# Shaping a nanobody interface for subtilisin inhibitor 1

Subtilisin inhibitor 1 is a small protease inhibitor from the grass family, Poaceae. The site considered here consists mainly of an exposed helix and a neighbouring strand.

Target sequence: MAGADPTRTSWPEVVGIPATPAVMKINHDRSDVAIEVLPDGTKVPKGFNAKRVRVFFDAKESQGLVVRTPVVG

Starting nanobody: QVQLQESGGGLVQAGGSLRLSCAASGYPISKAIMGWYRQAPGKEREFVAAIDYGGILYYADSVKGRFTISRDNAKNTVYLQMNSLKPEDTAVYYCAALIIIGTILYSYWGQGTQVTVSS

Structure prediction before any mutation:
Amino acid sequence: MAGADPTRTSWPEVVGIPATPAVMKINHDRSDVAIEVLPDGTKVPKGFNAKRVRVFFDAKESQGLVVRTPVVG
Amino acid sequence: QVQLQESGGGLVQAGGSLRLSCAASGYPISKAIMGWYRQAPGKEREFVAAIDYGGILYYADSVKGRFTISRDNAKNTVYLQMNSLKPEDTAVYYCAALIIIGTILYSYWGQGTQVTVSS
């Protein structure tokens, strides 16, 4: 099951919302990707992965808002 | 090992009510995003309702005002109270847990329970 939008690679609409609804949206759209949920500023290895989406959130705020557009890579 | 077991489905007339239960084992639901999804024959699975670890509730527009998600952390069980049921609510209803361990989001699914709403 690839999800409701199996070719989607970018979720600009989740920037500024809490990480919870963001991961729910990404998981619904692309159930075939692994979602990593990371505090903003976390160093990540270089390289592209067509089945990965990283969600960076503001760990300094209680809301945990998404701070960058999640993208496949 | 996280396991989810749905129950409470059945046949009900339009306008009626049902309460679904999802008993979880292997992980405290208070630390998960717990949700309900449904799949009607010939359709893609769709989101219905969720409750996150902070207790914030989320609903699909199609069920808002009619369905209520809740949880009992002591019983490790999530519920979906479905009121004012319509034939278009007919589907297999699945319980899901979205759990972040380290930085990775994992999803776990129950086997589903059939809800049939007759007109």

All structures and binding effects described here come from computation, and none has been measured experimentally. Residues are numbered sequentially along each chain.

In the starting model, the nanobody's three binding loops (CDR1, CDR2 and CDR3) and part of its framework gather around Thr20 and Met24 of the target helix. CDR3 also runs along the target strand from Ile35 to Leu38. Each design is compared with the parent sequence, meaning the best one so far.

## CDR3 and CDR1 across the strand and helix

The first design, I104F, puts an aromatic ring in place of binder Ile104, a CDR3 residue lying against target Glu36. The mutation is predicted to impair binding. No reliable complex emerges, so poor accommodation of the ring beside the strand is only a possible explanation.

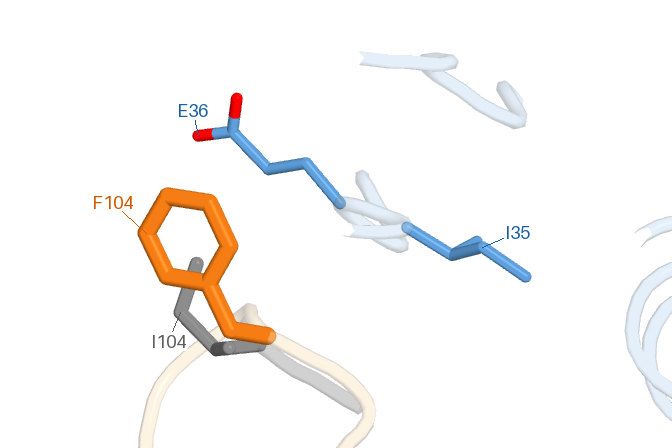
I104F beside target Ile35 and Glu36, with the old side chain in gray, the new one in orange and target residues in blue. These views use one predicted model apiece and draw its polar contacts as dashes; a bond that most other predictions lack is treated as absent in the text.

In CDR1, I33M replaces the branched Ile33, which touches target Thr20 and Met24, with a longer, flexible chain. The predicted effect is strongly negative. The binder's placement becomes uncertain, suggesting that hydrophobicity alone is not enough here.

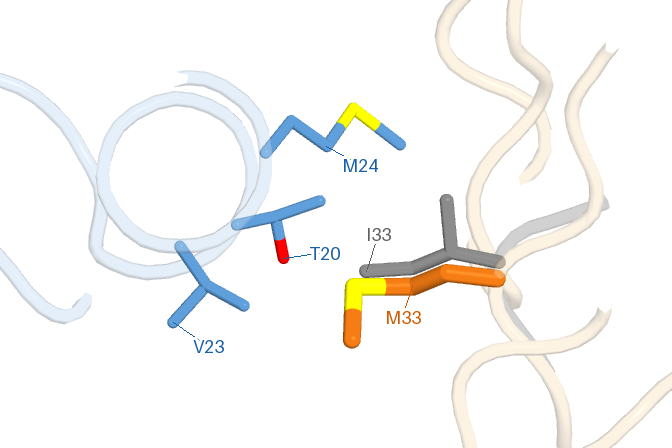
I33M with target Thr20, Val23 and Met24.

L98G removes the side chain of Leu98, which rests on target Met24 from the base of CDR3. This is predicted to be highly deleterious. The model gives no dependable arrangement, but glycine would plausibly both uncover the methionine and loosen the loop.

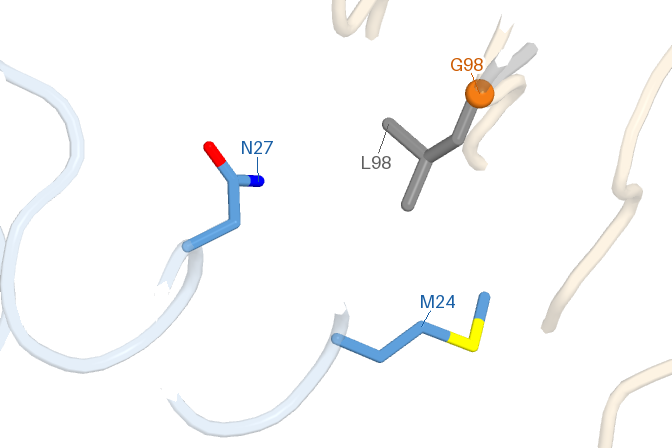
L98G near target Met24 and Asn27.

Binder Ile100 contacts Val37 on the target strand, and I100V shortens it by one carbon. The predicted effect is negative. With no trustworthy structure to inspect, reduced hydrophobic contact is a tentative reading.

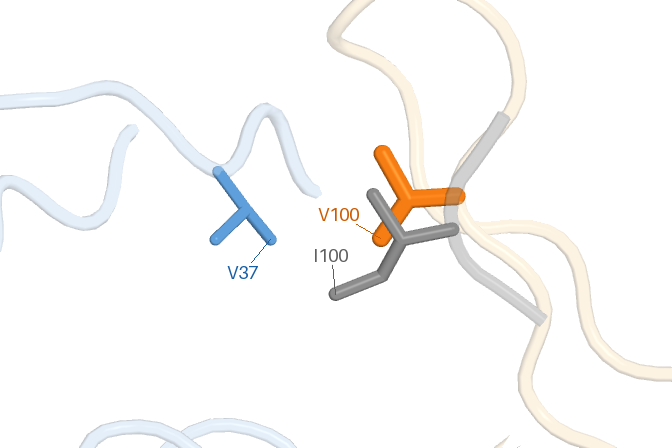
I100V beside target Val37.

## Around target Thr20

D52A takes the carboxylate from Asp52, a CDR2 residue sitting against target Thr20. It is predicted to impair binding. The complex is poorly defined, though a small polar group may be a better neighbour for the threonine hydroxyl than a methyl is.

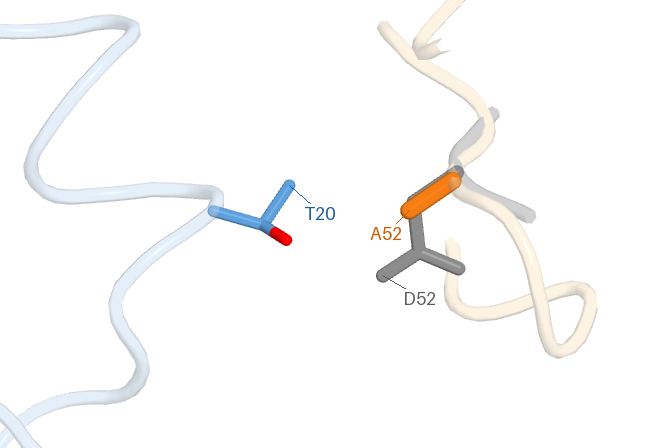
D52A next to target Thr20.

I33N offers target Thr20 and Met24 a polar amide where they had the hydrocarbon of binder Ile33. The mutation is predicted to be strongly deleterious. No clear binding mode results, perhaps because an amide is costly to bury without suitable hydrogen-bond partners.

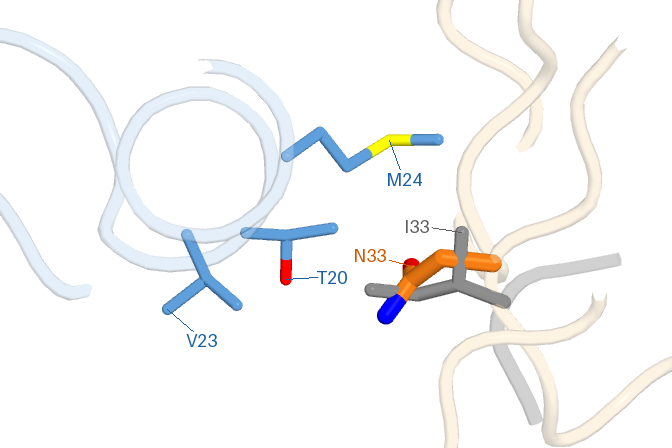
I33N with target Thr20, Val23 and Met24.

## The tip and base of CDR3

Binder Thr103 hydrogen-bonds to target Val37, backbone to backbone, and touches Leu38. T103L makes it larger and nonpolar, and the predicted effect is negative. The resulting geometry is uncertain, but leucine may be too bulky where the backbones meet.

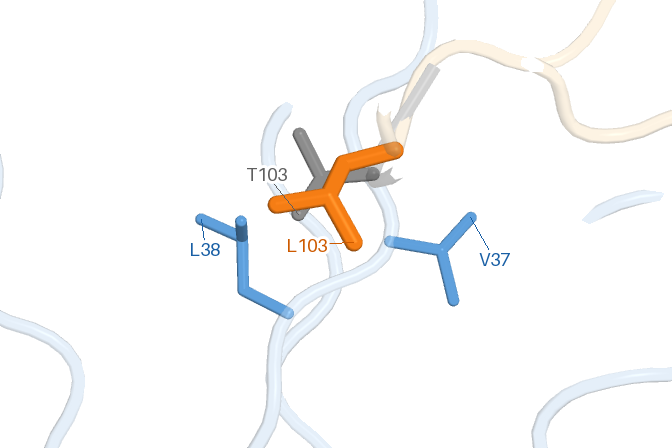
T103L alongside target Val37 and Leu38.

L98F, also made in the starting sequence, exchanges the binder leucine on target Met24 for phenylalanine. It is predicted to improve binding greatly. Phe98 keeps the Met24 contact and reaches target Asn27, while framework Tyr37 of the binder now meets Met24 too. Methionine packs well against aromatic rings, so a more complete enclosure is the likely benefit. This design becomes the parent sequence.

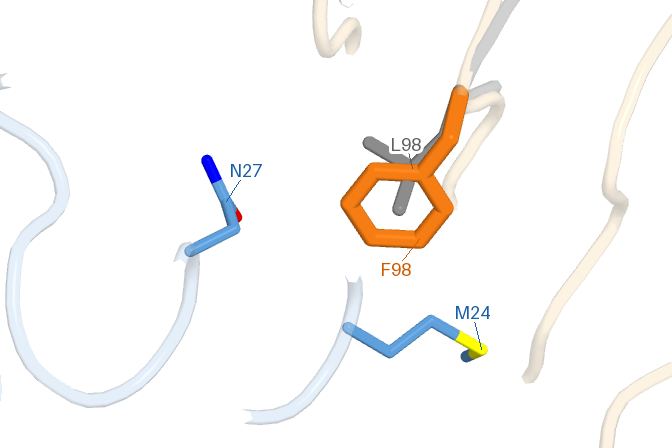
L98F with target Met24 and Asn27.

T103S removes a methyl group from binder Thr103, the residue bonded to target Val37 and touching Leu38. The mutation is predicted to be beneficial. Ser103 retains the backbone hydrogen bond but leaves Leu38, and binder Ile33 and Ile104 lose contact with target Met24 and Glu36, respectively. These losses do not explain the gain, although a preference for small residues would also fit the leucine result. T103S joins L98F in the parent sequence.

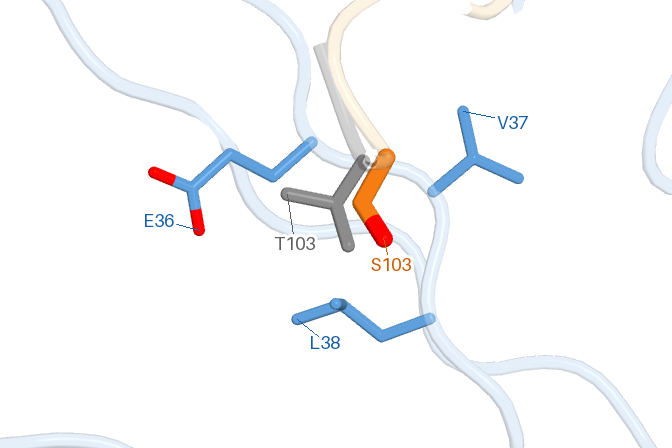
T103S beside target Glu36, Val37 and Leu38.

## Hydrophobic side chains of CDR1 and CDR3

In this parent, binder Ile33 leans only on target Thr20. I33A cuts it back to a methyl group and is predicted to impair binding. Ala33 hardly reaches Thr20, and binder Tyr58 loses its own contact there, suggesting that isoleucine supports the packing around it.

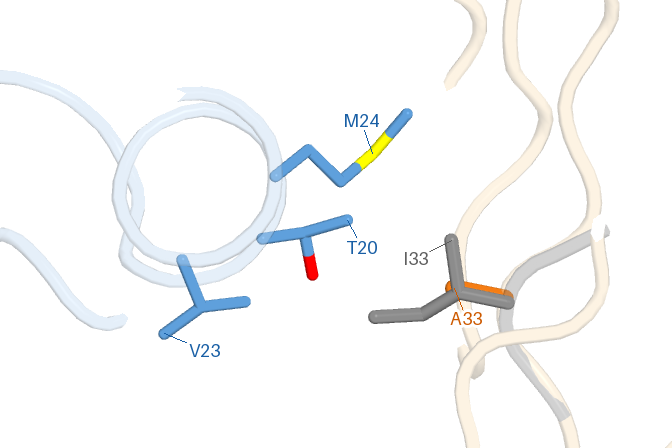
I33A near target Thr20, Val23 and Met24.

I100V again trims the binder isoleucine facing target Val37, now in the L98F/T103S background. Here it is predicted to be neutral. Val100 still meets Val37, and binder Ile33 regains target Met24. The better-anchored parent may tolerate a trim that the starting sequence does not, a reminder that a mutation's effect depends on context. The parent keeps Ile100.

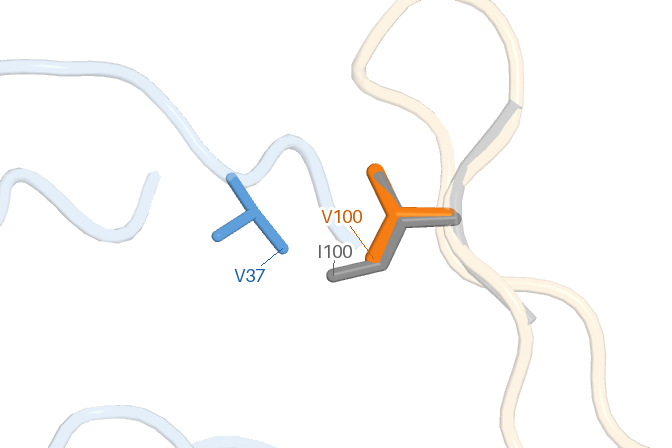
I100V facing target Val37.

F98V substitutes a short, branched side chain for the binder ring spanning target Met24 and Asn27. The predicted effect is strongly negative. No convincing complex is obtained, but glycine, valine, leucine and phenylalanine together suggest a space that takes a large side chain to fill.

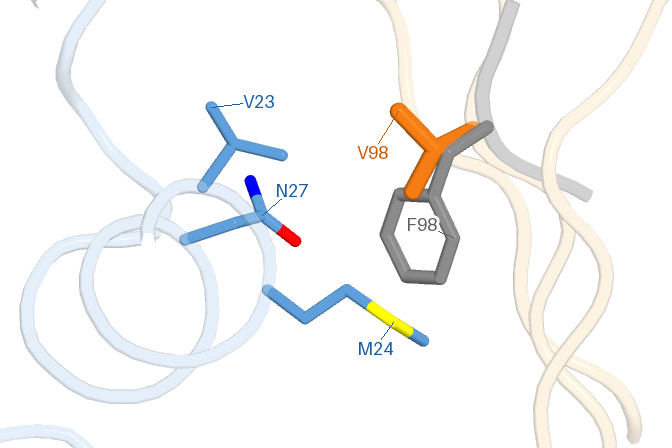
F98V with target Val23, Met24 and Asn27.

I33F enlarges the CDR1 isoleucine next to target Thr20 into an aromatic residue. This is predicted to impair binding severely. The binder cannot be placed reliably, possibly because of crowding. Since methionine, asparagine and alanine also fall short, the position seems to need isoleucine's shape as well as its nonpolar character.

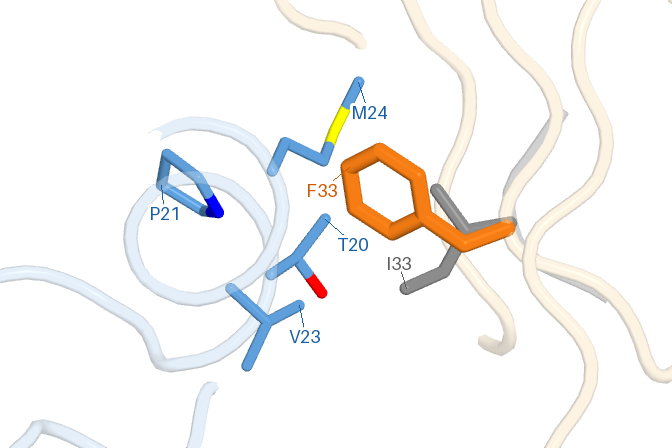
I33F laid onto the parent's pose, with target Thr20, Pro21, Val23 and Met24.

Binder Leu105 sits between target Val23 and Ile35, with a main-chain hydrogen bond to the latter. L105F is predicted to be highly deleterious. Phe105 preserves those interactions and reaches target Asn27, and binder Ser103 gains a hydrogen bond to the Val37 backbone, but binder Phe98 loses Asn27. The two rings may compete for room, so added contacts need not mean a better fit.

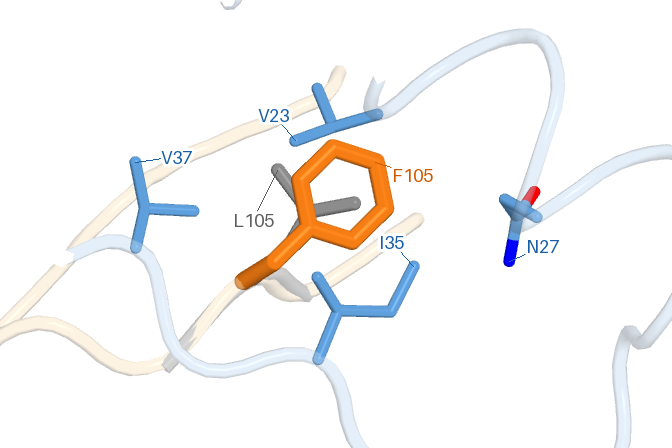
L105F among target Val23, Asn27, Ile35 and Val37.

## CDR2 and its surroundings

D52H swaps the binder aspartate beside target Thr20 for histidine. The predicted effect is large and negative. Although bigger, His52 makes only glancing contact with Thr20. Taken with the alanine result, this suggests a need for a compact hydrogen-bond acceptor.

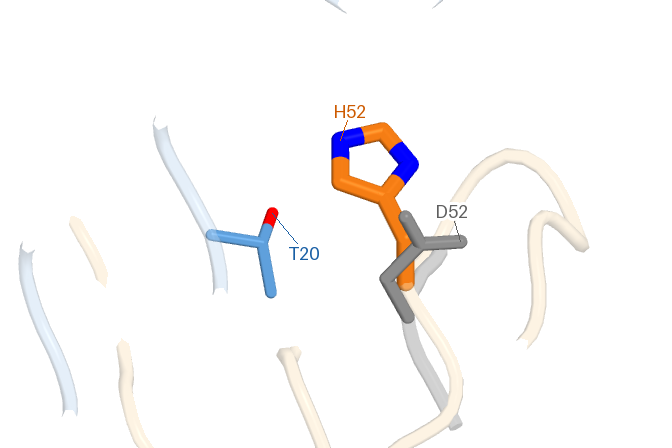
D52H beside target Thr20.

Binder Tyr58 covers Thr20 and Pro21 at the beginning of the target helix. Y58S, which keeps a hydroxyl but drops the ring, is predicted to impair binding greatly. The model settles on no credible arrangement, and serine is probably too short to cover this surface.

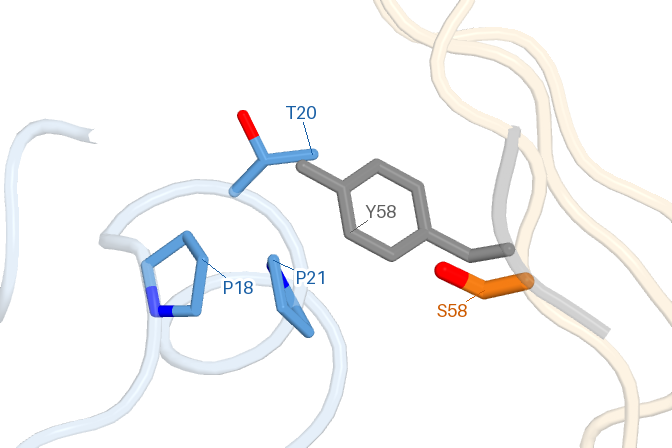
Y58S with target Pro18, Thr20 and Pro21.

I56F alters Ile56, a CDR2 residue with no consistent target contact. The predicted effect is positive. Phe56 lies against Ser62 and Gln63 in a target loop, and binder Asp52 now hydrogen-bonds to target Thr20. The ring appears to bridge a gap that isoleucine cannot, perhaps steadying CDR2 as a whole. I56F is carried into the parent sequence.

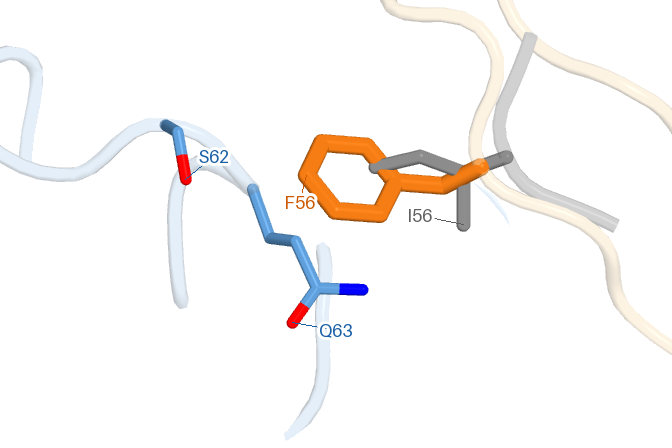
I56F with target Ser62 and Gln63.

In neighbouring CDR1, I29V shortens Ile29, which has no lasting contact with the target. It is predicted to be neutral. Val29 also stays clear of the interface, which probably explains the indifference, and the parent retains isoleucine.

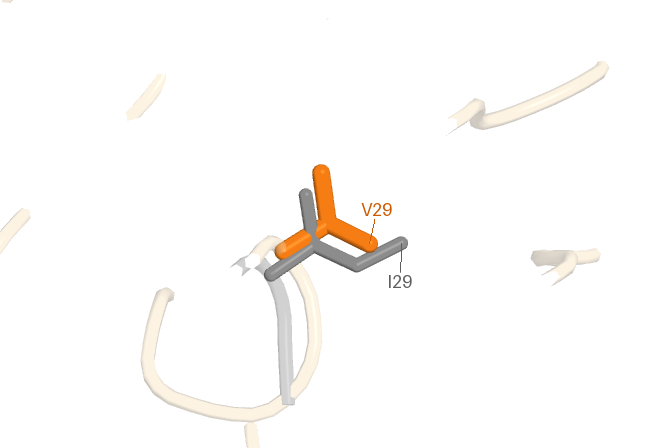
I29V, with no target residue near enough to draw.

Binder Tyr58 now touches target Pro18, Thr20 and Pro21 and hydrogen-bonds to Gln63. Y58V makes it small and aliphatic, and is predicted to be strongly deleterious. No well-defined complex remains. As neither serine nor valine can stand in, the broad ring probably matters, consistent with the tendency of aromatic faces to stack on prolines.

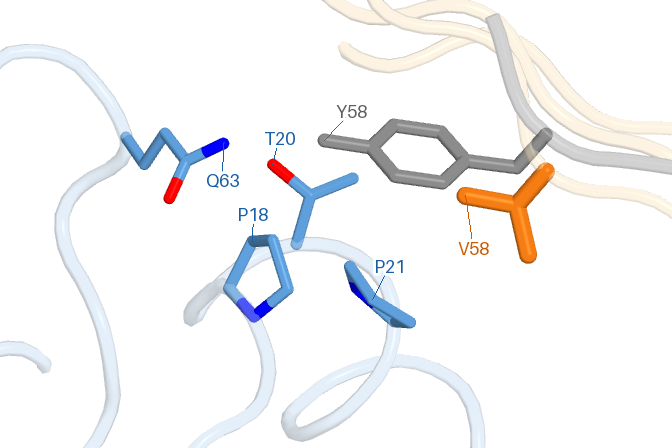
Y58V with target Pro18, Thr20, Pro21 and Gln63.

## What this target asks of a binder

The best design overall is I56F/L98F/T103S, predicted to bind far better than the starting nanobody.

Its sequence: QVQLQESGGGLVQAGGSLRLSCAASGYPISKAIMGWYRQAPGKEREFVAAIDYGGFLYYADSVKGRFTISRDNAKNTVYLQMNSLKPEDTAVYYCAAFIIIGSILYSYWGQGTQVTVSS

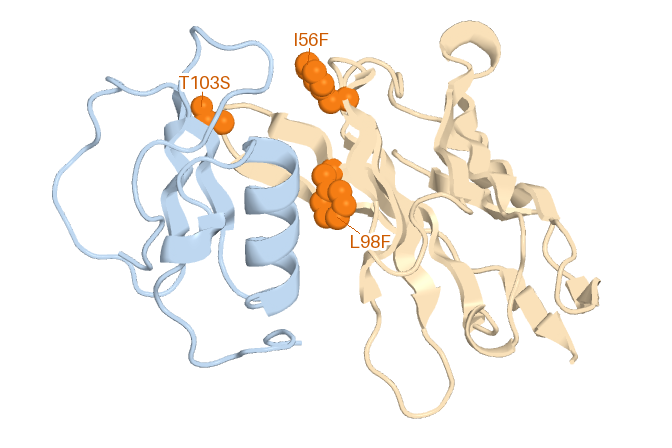
The whole final complex, with the target in pale blue, the binder in pale orange and the I56F/L98F/T103S side chains as orange spheres.

On the helix, the predictions favor an aromatic enclosure for target Met24, built from binder Phe98, Tyr37 and Phe47, with Ala50 alongside. Around target Thr20 they favor a branched, nonpolar Ile33, a compact, polar Asp52 and the ring of Tyr58, which also covers the nearby prolines. Binder Phe56 extends the interface to the target's Ser62 and Gln63.

Along the strand, the favored design pairs its backbone with target Val37 and Ile35 through a small Ser103 and an aliphatic Leu105. It keeps isoleucine at binder positions 100 and 104, although valine is tolerated at 100 once L98F/T103S is present.

The predictions argue against shrinking binder positions 58 or 98, replacing Ile33 or Asp52, and adding bulk at 103, 104 or 105. Aromatic rings appear to help where there is space to fill or a gap to span, while the stretch of CDR3 paired with the strand does better with smaller side chains.